Side-chain edits in a minibinder against a Morganellaceae phage protein

A phenylalanine on a strand of the target, a phage protein from Morganellaceae, lay among the nonpolar side chains of the binding site, with charged residues on the surrounding strands, loops and helices. Mutants of a 78-residue helical minibinder were ranked at this site, each made from and compared with the best design so far. All structures and outcomes were computed by structure prediction, and none was measured in an experiment.

Target sequence: MAFNRKRIRLTLKLNGKDEVFTSDNKNKLSAVGLRISAEVSFGYGSPAPYARVRVYGLPQETMSKLITAKFQQVKTLRSLITIEAAEGEGDFAQVFSGGIFMALPEYSEAPNVSLVIEAISAVFESKLPTPAESYEGSHSVSEIISGICKRIGFSFESNNVNAMVDNPYLTGSDLEKIRWLCVNNDLDLYLGNNSVAIAPKGAPRNIKIAVISPDTGLIGYPVITNIGATFKCLYDPSIQFGALVRVKGSQIELCNGEWRVYGLRAQLETEMDSARWFMEIVGSNLKDEYVHVAR

Starting binder sequence: SREEWFRRLRVIARAVVEAYWREFGDEVRGNSDAVYNNFSDMYLAARALGFDSDQLFGNIEALYDLVVEVDMEVEAER

Backbone model:
Amino acid sequence: MAFNRKRIRLTLKLNGKDEVFTSDNKNKLSAVGLRISAEVSFGYGSPAPYARVRVYGLPQETMSKLITAKFQQVKTLRSLITIEAAEGEGDFAQVFSGGIFMALPEYSEAPNVSLVIEAISAVFESKLPTPAESYEGSHSVSEIISGICKRIGFSFESNNVNAMVDNPYLTGSDLEKIRWLCVNNDLDLYLGNNSVAIAPKGAPRNIKIAVISPDTGLIGYPVITNIGATFKCLYDPSIQFGALVRVKGSQIELCNGEWRVYGLRAQLETEMDSARWFMEIVGSNLKDEYVHVAR
Amino acid sequence: SREEWFRRLRVIARAVVEAYWREFGDEVRGNSDAVYNNFSDMYLAARALGFDSDQLFGNIEALYDLVVEVDMEVEAER
Repeated sequence: MAFNRKRIRLTLKLNGKDEVFTSDNKNKLSAVGLRISAEVSFGYGSPAPYARVRVYGLPQETMSKLITAKFQQVKTLRSLITIEAAEGEGDFAQVFSGGIFMALPEYSEAPNVSLVIEAISAVFESKLPTPAESYEGSHSVSEIISGICKRIGFSFESNNVNAMVDNPYLTGSDLEKIRWLCVNNDLDLYLGNNSVAIAPKGAPRNIKIAVISPDTGLIGYPVITNIGATFKCLYDPSIQFGALVRVKGSQIELCNGEWRVYGLRAQLETEMDSARWFMEIVGSNLKDEYVHVAR
Repeated sequence: SREEWFRRLRVIARAVVEAYWREFGDEVRGNSDAVYNNFSDMYLAARALGFDSDQLFGNIEALYDLVVEVDMEVEAER
């Protein structure tokens, strides 16, 4: 019972200082656990990760301090958020990390005031224009993208990509260069918090395959579509954007099978009745004839 | 209506970006933190002007791209 308590830890870096809030009773600044609601999306209307968090029960003085710190940001100080989740006495695992672009109170359900924080992953910062670059002769697409990732500080994962490009001329932002290479070489692009992964179009990342069944976390009935399937399961941090998942034993036989995670949204809530602790997955069909880029 | 929605937000983005260039000058040039702050300020201004929060949040990539585009335009005019 108590050992299955859902826990969220938020770390906000404001003006170079960390402020930590948790949903359990082990807050460094307060003995009272906080109600926290987090939504983290990968591939849901945007290829880059983003998050929305609500924190309830903050003292007005604390909430005003946090809002003031955000509005007083200078160009050289980035406001950051890290969202971590845990169950029972388990260790916290990172769900999201990125830049805070909005922190405002929401009074719509007074007296239940919340601080709403919205954030984007560092991948959005790679949208600034960069000098054009050209390569003479035939070059590996993976090697070009790896070089871009190295200079912007992102990890890079190539999933059996052997594409070559002749005399490429790359313009725009680093992210635009990566996308151009992927689109023009029939590759799928999976953007994480601080990572770039590529694979052949329609192919998943070569990472752990999760099994989802009614006995292990499948919630309700999956829905088949012409381009894939959608389903909901209990939150499982091992299920990642771009992974392969295997659905077993659902009541909808057409949804049983293997799907590529092409959209992933975690919905995590603490300290409330009927709290959400699940993920919504858009599964893409692995058949070659129906490979679509999410947008 | 979507085209009009983005046109209205472009006006806000333009005002924010121009104010940043005016205040900070060449420190804005090619500065990812400045673009991040311009996006944040545009988003907050739009919220204050009554734009729907869920609609804004559902379009954050496109709005970020809009701010980048406006920043490039303002830079080129200097």

In the starting model, binder helices 2 and 3 met the target around its F101, while binder helix 1 reached target K75 in a loop. Every edit below refers to a binder position.

(1) F39V shortened a helix 2 side chain that had rested against target F101 and I120. Predicted binding was greatly reduced, and the starting design was retained. The mutant could not be placed reliably on the target. Valine, although nonpolar, probably lacked the reach and broad face with which the ring had covered these two residues.

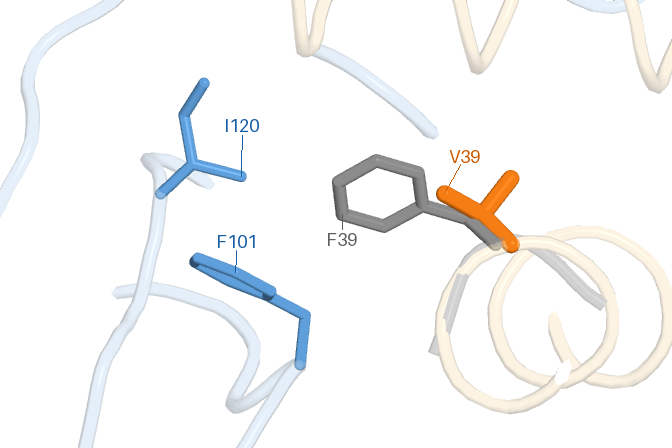
F39V beside target F101 and I120, with the old side chain in gray, the new one in orange and target residues in blue. Each close-up shows one of several predicted models, with close polar atoms joined by dashes; the discussion ignores those that don't recur across predictions.

(2) I60V removed one carbon from a helix 3 residue in contact with target Y50, F101 and I120. The mutant was a better predicted binder and became the best design so far. V60 kept F101 and I120 but left Y50, and binder S32 gained contact with target L128. The smaller side chain may have let the helices settle more comfortably, although the contacts alone did not establish this.

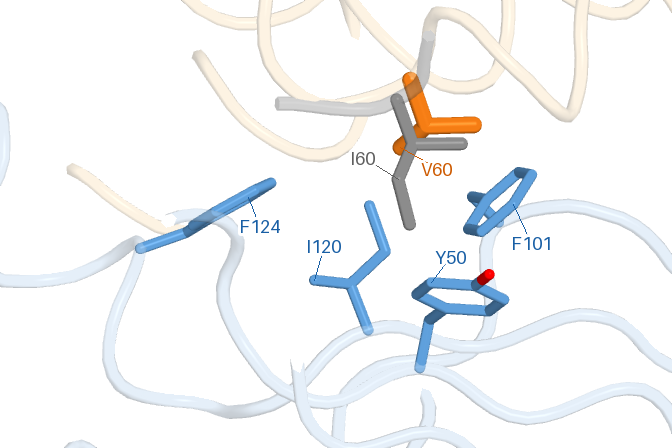
I60V with target Y50, F101, I120 and F124.

(3) Y36F+Y43R changed two tyrosines on helix 2. Y36 had lain against target R78, G99, I100 and F101 and hydrogen-bonded to the G99 backbone; Y43 had touched target F101 and M102 and hydrogen-bonded to E118. The mutant was predicted to bind far more weakly, and neither edit was kept. No dependable arrangement of the complex emerged, so the loss of a hydroxyl at one position could not be separated from the new charge at the other.

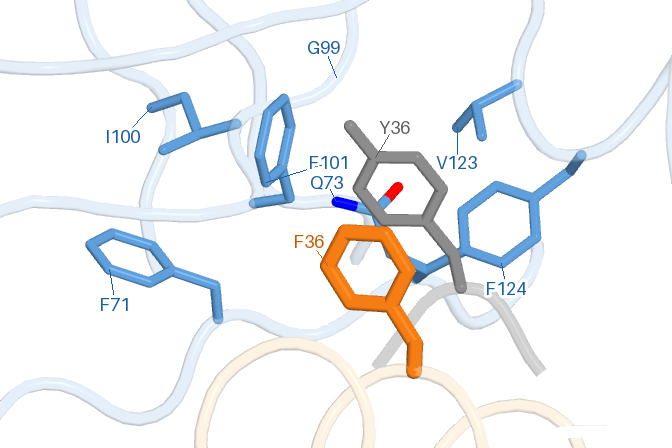
Y36F among target residues including G99, I100 and F101.

(4) D41A+V60E replaced a helix 2 aspartate, salt-bridged to target K75, and the helix 3 valine that touched target F101 and I120. The result was a much poorer predicted binder and was discarded. Its position on the target was uncertain. A carboxylate is costly to bury against nonpolar residues, which made V60E a plausible cause, but removal of the salt bridge could also have contributed.

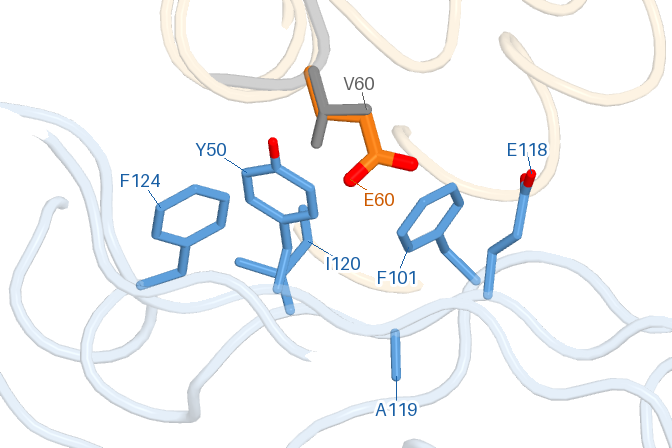
V60E, superimposed on the earlier design's pose, near target Y50, F101, E118 and I120.

(5) Y43R alone replaced the helix 2 tyrosine that contacted target F101 and M102 and hydrogen-bonded to E118. Predicted binding was sharply reduced, and Y43 stayed. No reliable complex was obtained, so this edit was sufficient for a loss like that of mutant 3. Arginine could in principle pair with E118, but it apparently could not substitute for an aromatic ring against F101 and M102.

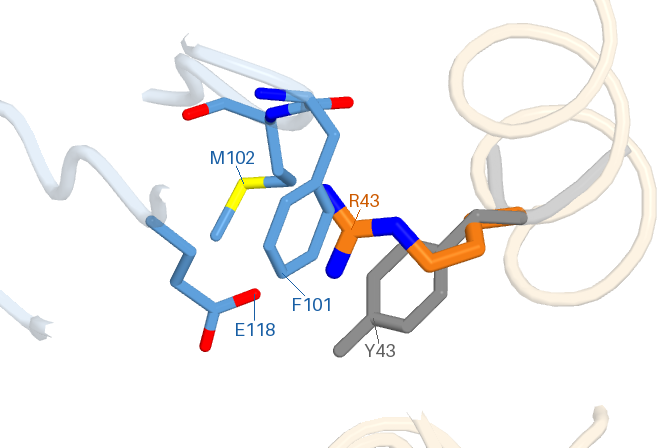
Y43R, overlaid on the earlier design's pose, with target F101, M102 and E118.

(6) D33Q exchanged a helix 2 aspartate, which touched target L77 and formed a salt bridge with R78, for a longer, neutral amide. Predicted binding was improved, and the edit was carried forward with I60V. Q33 remained against R78 and hydrogen-bonded to the backbone of target T76. Binder Y20 and F24 shifted from target K75 to V74, binder E27 paired with K75, and binder S32 drew away from target L128. The new backbone bond and rearranged loop contacts may together have outweighed the lost charge pair.

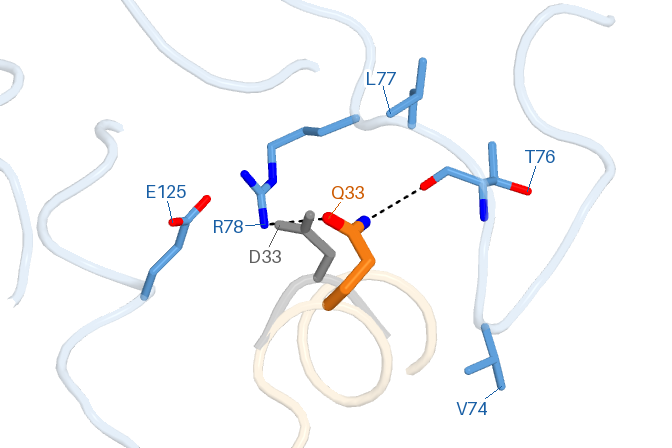
D33Q with target V74, T76, L77, R78 and E125.

(7) D41Q+D65W altered a helix 2 residue that by then had no consistent target partner and a helix 3 residue salt-bridged to target K127. This mutant was a far poorer predicted binder and was set aside. Q41 hydrogen-bonded to target Q72, whereas W65 found no lasting contact. Among other shifts, binder E61 lost its packing against K127, and binder E27 its salt bridge to target K75. Disruption around K127 was a likely cause, though neither edit was tested alone.

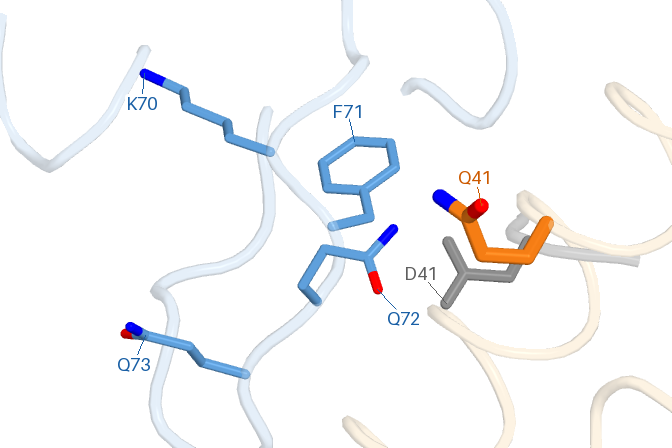
D41Q beside target K70, F71, Q72 and Q73.

(8) S32M lengthened a helix 2 residue that had only grazed target E125 and L128. The mutant was predicted to bind much more weakly, so serine was retained. M32 lay against target F124, E125 and L128, and some contacts formed elsewhere, but binder Y36 and F39 both lost target I120 and binder V60 lost F124. The added bulk at the edge may have pushed the central side chains out of place.

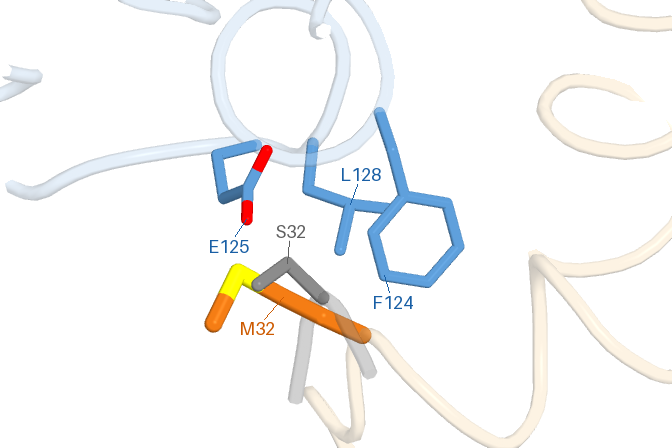
S32M with target F124, E125 and L128.

(9) Q33N+Y36F trimmed two helix 2 residues. Q33 had contacted target R78 and the T76 backbone; Y36 had covered target R78, G99, I100, F101 and I120, with hydrogen bonds to the G99 and I100 backbone. Predicted to bind more tightly, this mutant became the best design so far. N33 only brushed the nearby target loop, while F36 kept all of the tyrosine's packing partners without its hydrogen bonds. Those bonds thus appeared dispensable, but the contacts did not explain the gain, and neither edit could be credited separately.

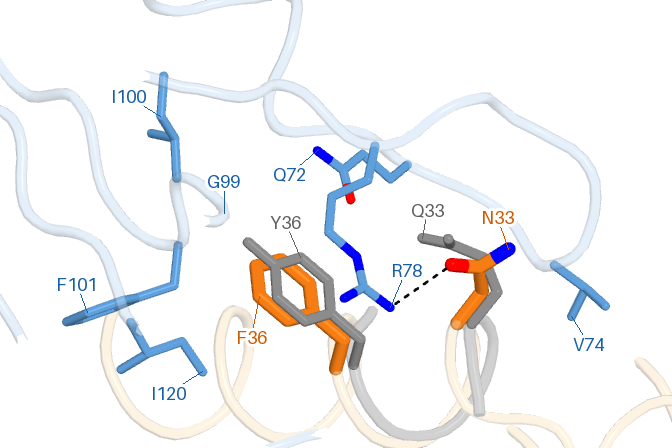
Q33N+Y36F among target residues including V74, R78, G99, F101 and I120.

(10) F36V put a short, branched side chain in place of the ring that lay against target R78, G99, I100, F101 and I120. Predicted binding was greatly reduced, and the edit was dropped. V36 made only a glancing contact with target E125. Although binder Y64 gained a hydrogen bond to the target F124 backbone, binder F39, L44 and V60 lost target I120, K70 and Y50, respectively. Valine was probably too small to fill the space, with effects that spread across the interface.

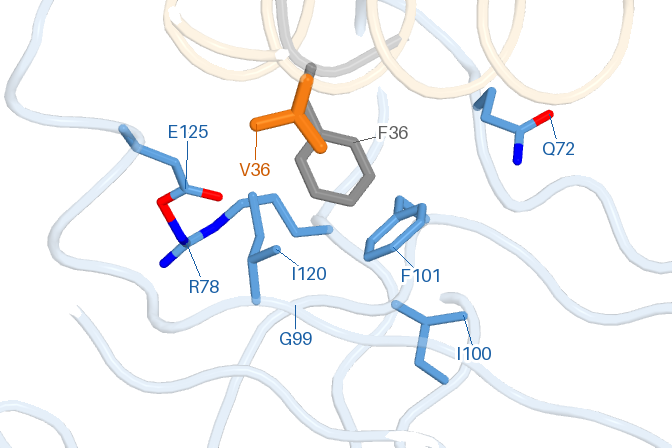
F36V with target R78, G99, I100, F101, I120 and E125.

(11) F36Q replaced the same ring, seated between target R78 and the strands bearing F101 and I120, with a flexible amide. The mutant was a poorer predicted binder, and F36 remained. Q36 hydrogen-bonded to R78 and still reached I120, but not G99, I100 or F101. Its length may explain why the penalty was milder than with valine, yet only the aromatic residues had covered the whole patch.

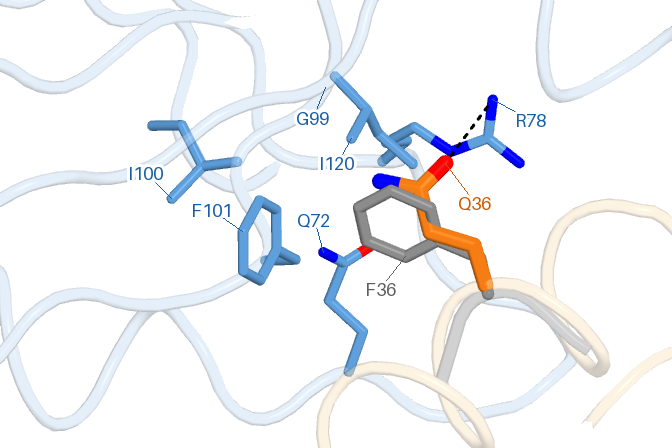
F36Q with target Q72, R78, G99, I100, F101 and I120.

(12) V35K+V60Y changed a helix 2 valine touching target L128 and the helix 3 valine, which in this design touched target Y50 and F101. The mutant was predicted to bind far more weakly and was not carried forward. It had no well-defined placement on the target. Crowding by tyrosine would fit the earlier preference for valine over isoleucine, but a charge beside L128 might also have been unfavorable.

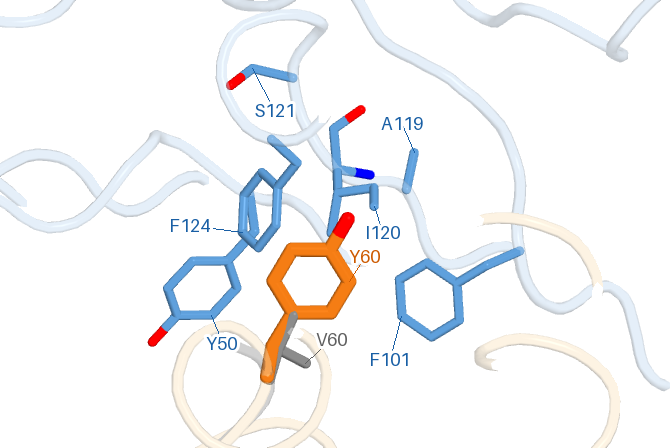
V60Y, superimposed on the earlier design's pose, near target Y50, F101, I120 and F124.

(13) N33H introduced an imidazole ring on helix 2, where asparagine had lightly touched target Q73, V74, T76 and R78. Predicted binding was strongly reduced, and N33 was kept. H33 settled against T76 and R78. Farther away, binder L44 moved from target K70 to F71, the binder S53 backbone lost its hydrogen bond to target R52, and binder V60 lost target Y50. The rigid ring may have tilted the binder in a way that aspartate and the two amides had not.

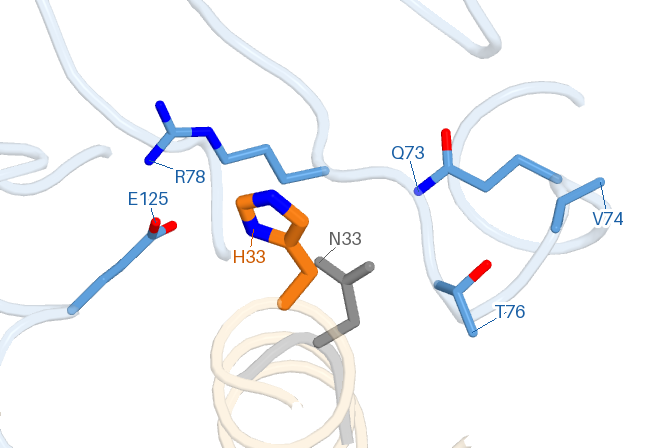
N33H with target Q73, V74, T76, R78 and E125.

(14) F39I substituted a branched aliphatic side chain for the helix 2 ring contacting target F101 and I120. This gave a much poorer predicted binder, leaving the best design so far unchanged. As with F39V, the bound arrangement was uncertain. Since the extra carbon brought no rescue, the position seemed to need the size or flat shape of phenylalanine as well as its hydrophobicity.

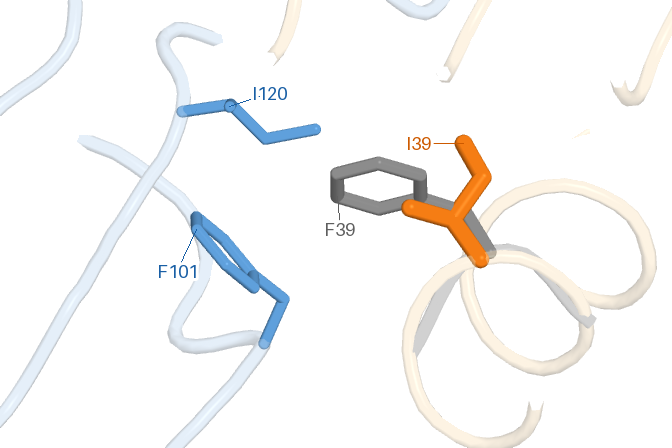
F39I, overlaid on the earlier design's pose, with target F101 and I120.

(15) E61K reversed the charge of a helix 3 residue that touched target P47 and F124 and formed a salt bridge with K127. The mutant was predicted to bind more weakly, and glutamate was retained. K61 lay along target P47, A48 and Y50 and hydrogen-bonded to the A48 backbone, while binder L44 lost target K70. The lysine had presumably turned away from the like charge of K127, and its new contacts did not appear to repay the lost ion pair.

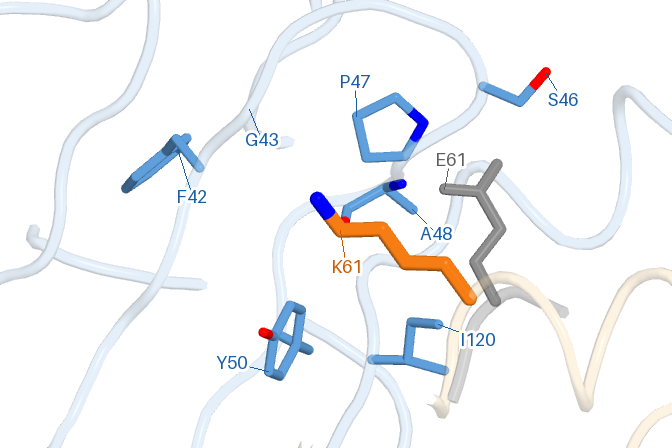
E61K among target residues including S46, P47, A48 and Y50.

(16) F39K placed a long, charged side chain where phenylalanine had met target F101 and I120. Predicted binding was severely reduced, and the edit was not adopted. The model gave no trustworthy placement from which to read contacts. Lysine had the length that valine and isoleucine lacked, but it likewise offered no ring, and its charge was probably ill suited to this nonpolar surface.

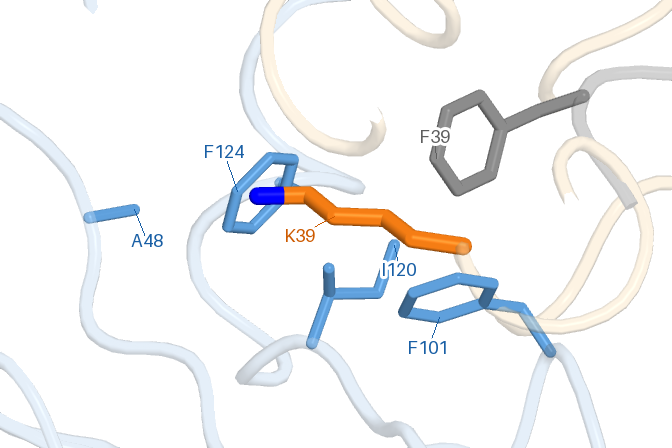
F39K, superimposed on the earlier design's pose, with target A48, F101, I120 and F124.

(17) F24E+Y64N exchanged two aromatic residues for polar ones. F24 on helix 1 had touched target V74, and Y64 on helix 3 had rested against target I120, F124 and K127. The mutant was a far poorer predicted binder, and both edits were discarded. No convincing complex was modelled. Loss of nonpolar contact at either position could have been responsible, and the two effects were not separated.

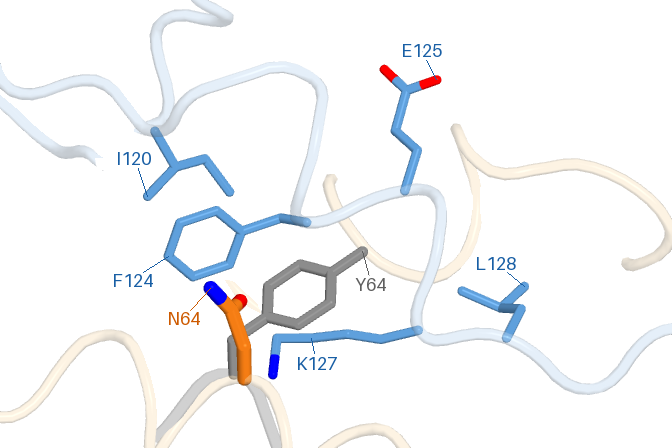
Y64N, overlaid on the earlier design's pose, near target I120, F124, K127 and L128.

The best design overall was mutant 9, which differed from the start by D33N+Y36F+I60V and was a far better predicted binder than the starting design. Its interface was modelled with confidence.

Final binder sequence: SREEWFRRLRVIARAVVEAYWREFGDEVRGNSNAVFNNFSDMYLAARALGFDSDQLFGNVEALYDLVVEVDMEVEAER

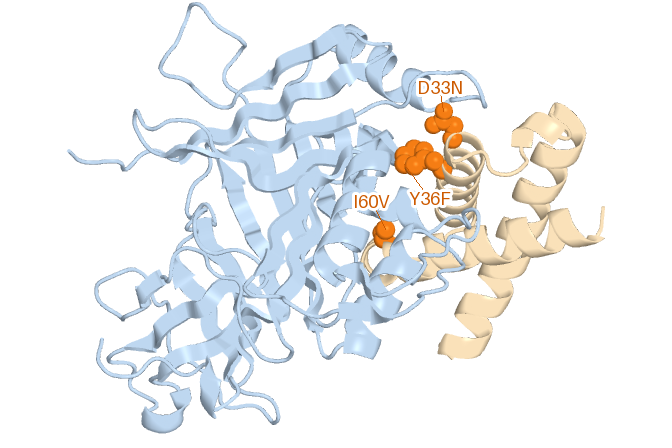
The whole final complex, with the target in pale blue, the binder in pale orange and the side chains that differ from the start as orange spheres.

The predictions favored a binder that covered target F101 and its strand neighbors with aromatic rings from helix 2: phenylalanine or tyrosine at position 36, phenylalanine at 39, and tyrosine at 43, where it also hydrogen-bonded to target E118. On helix 3, position 60 did best with a small nonpolar side chain, valine. Binder F57 and Y64 extended the aromatic cover toward target Y50 and F124, although F57 was never edited and Y64 was changed only in a pair.

Around this core, the favored design presented acidic residues to the target's basic ones, with binder E61 and D65 at K127, D54 at R52, and E27 at K75; of these, only E61 was tested alone. Position 32 preferred serine to methionine, and position 33 did well with a neutral amide. The predictions argued against aliphatic or polar replacements for the central rings, a positive charge at 61 and, on the evidence of paired edits only, charge or bulk at 60. They also disfavored bulky edge residues that gained local contacts while packing at the center of the site was lost.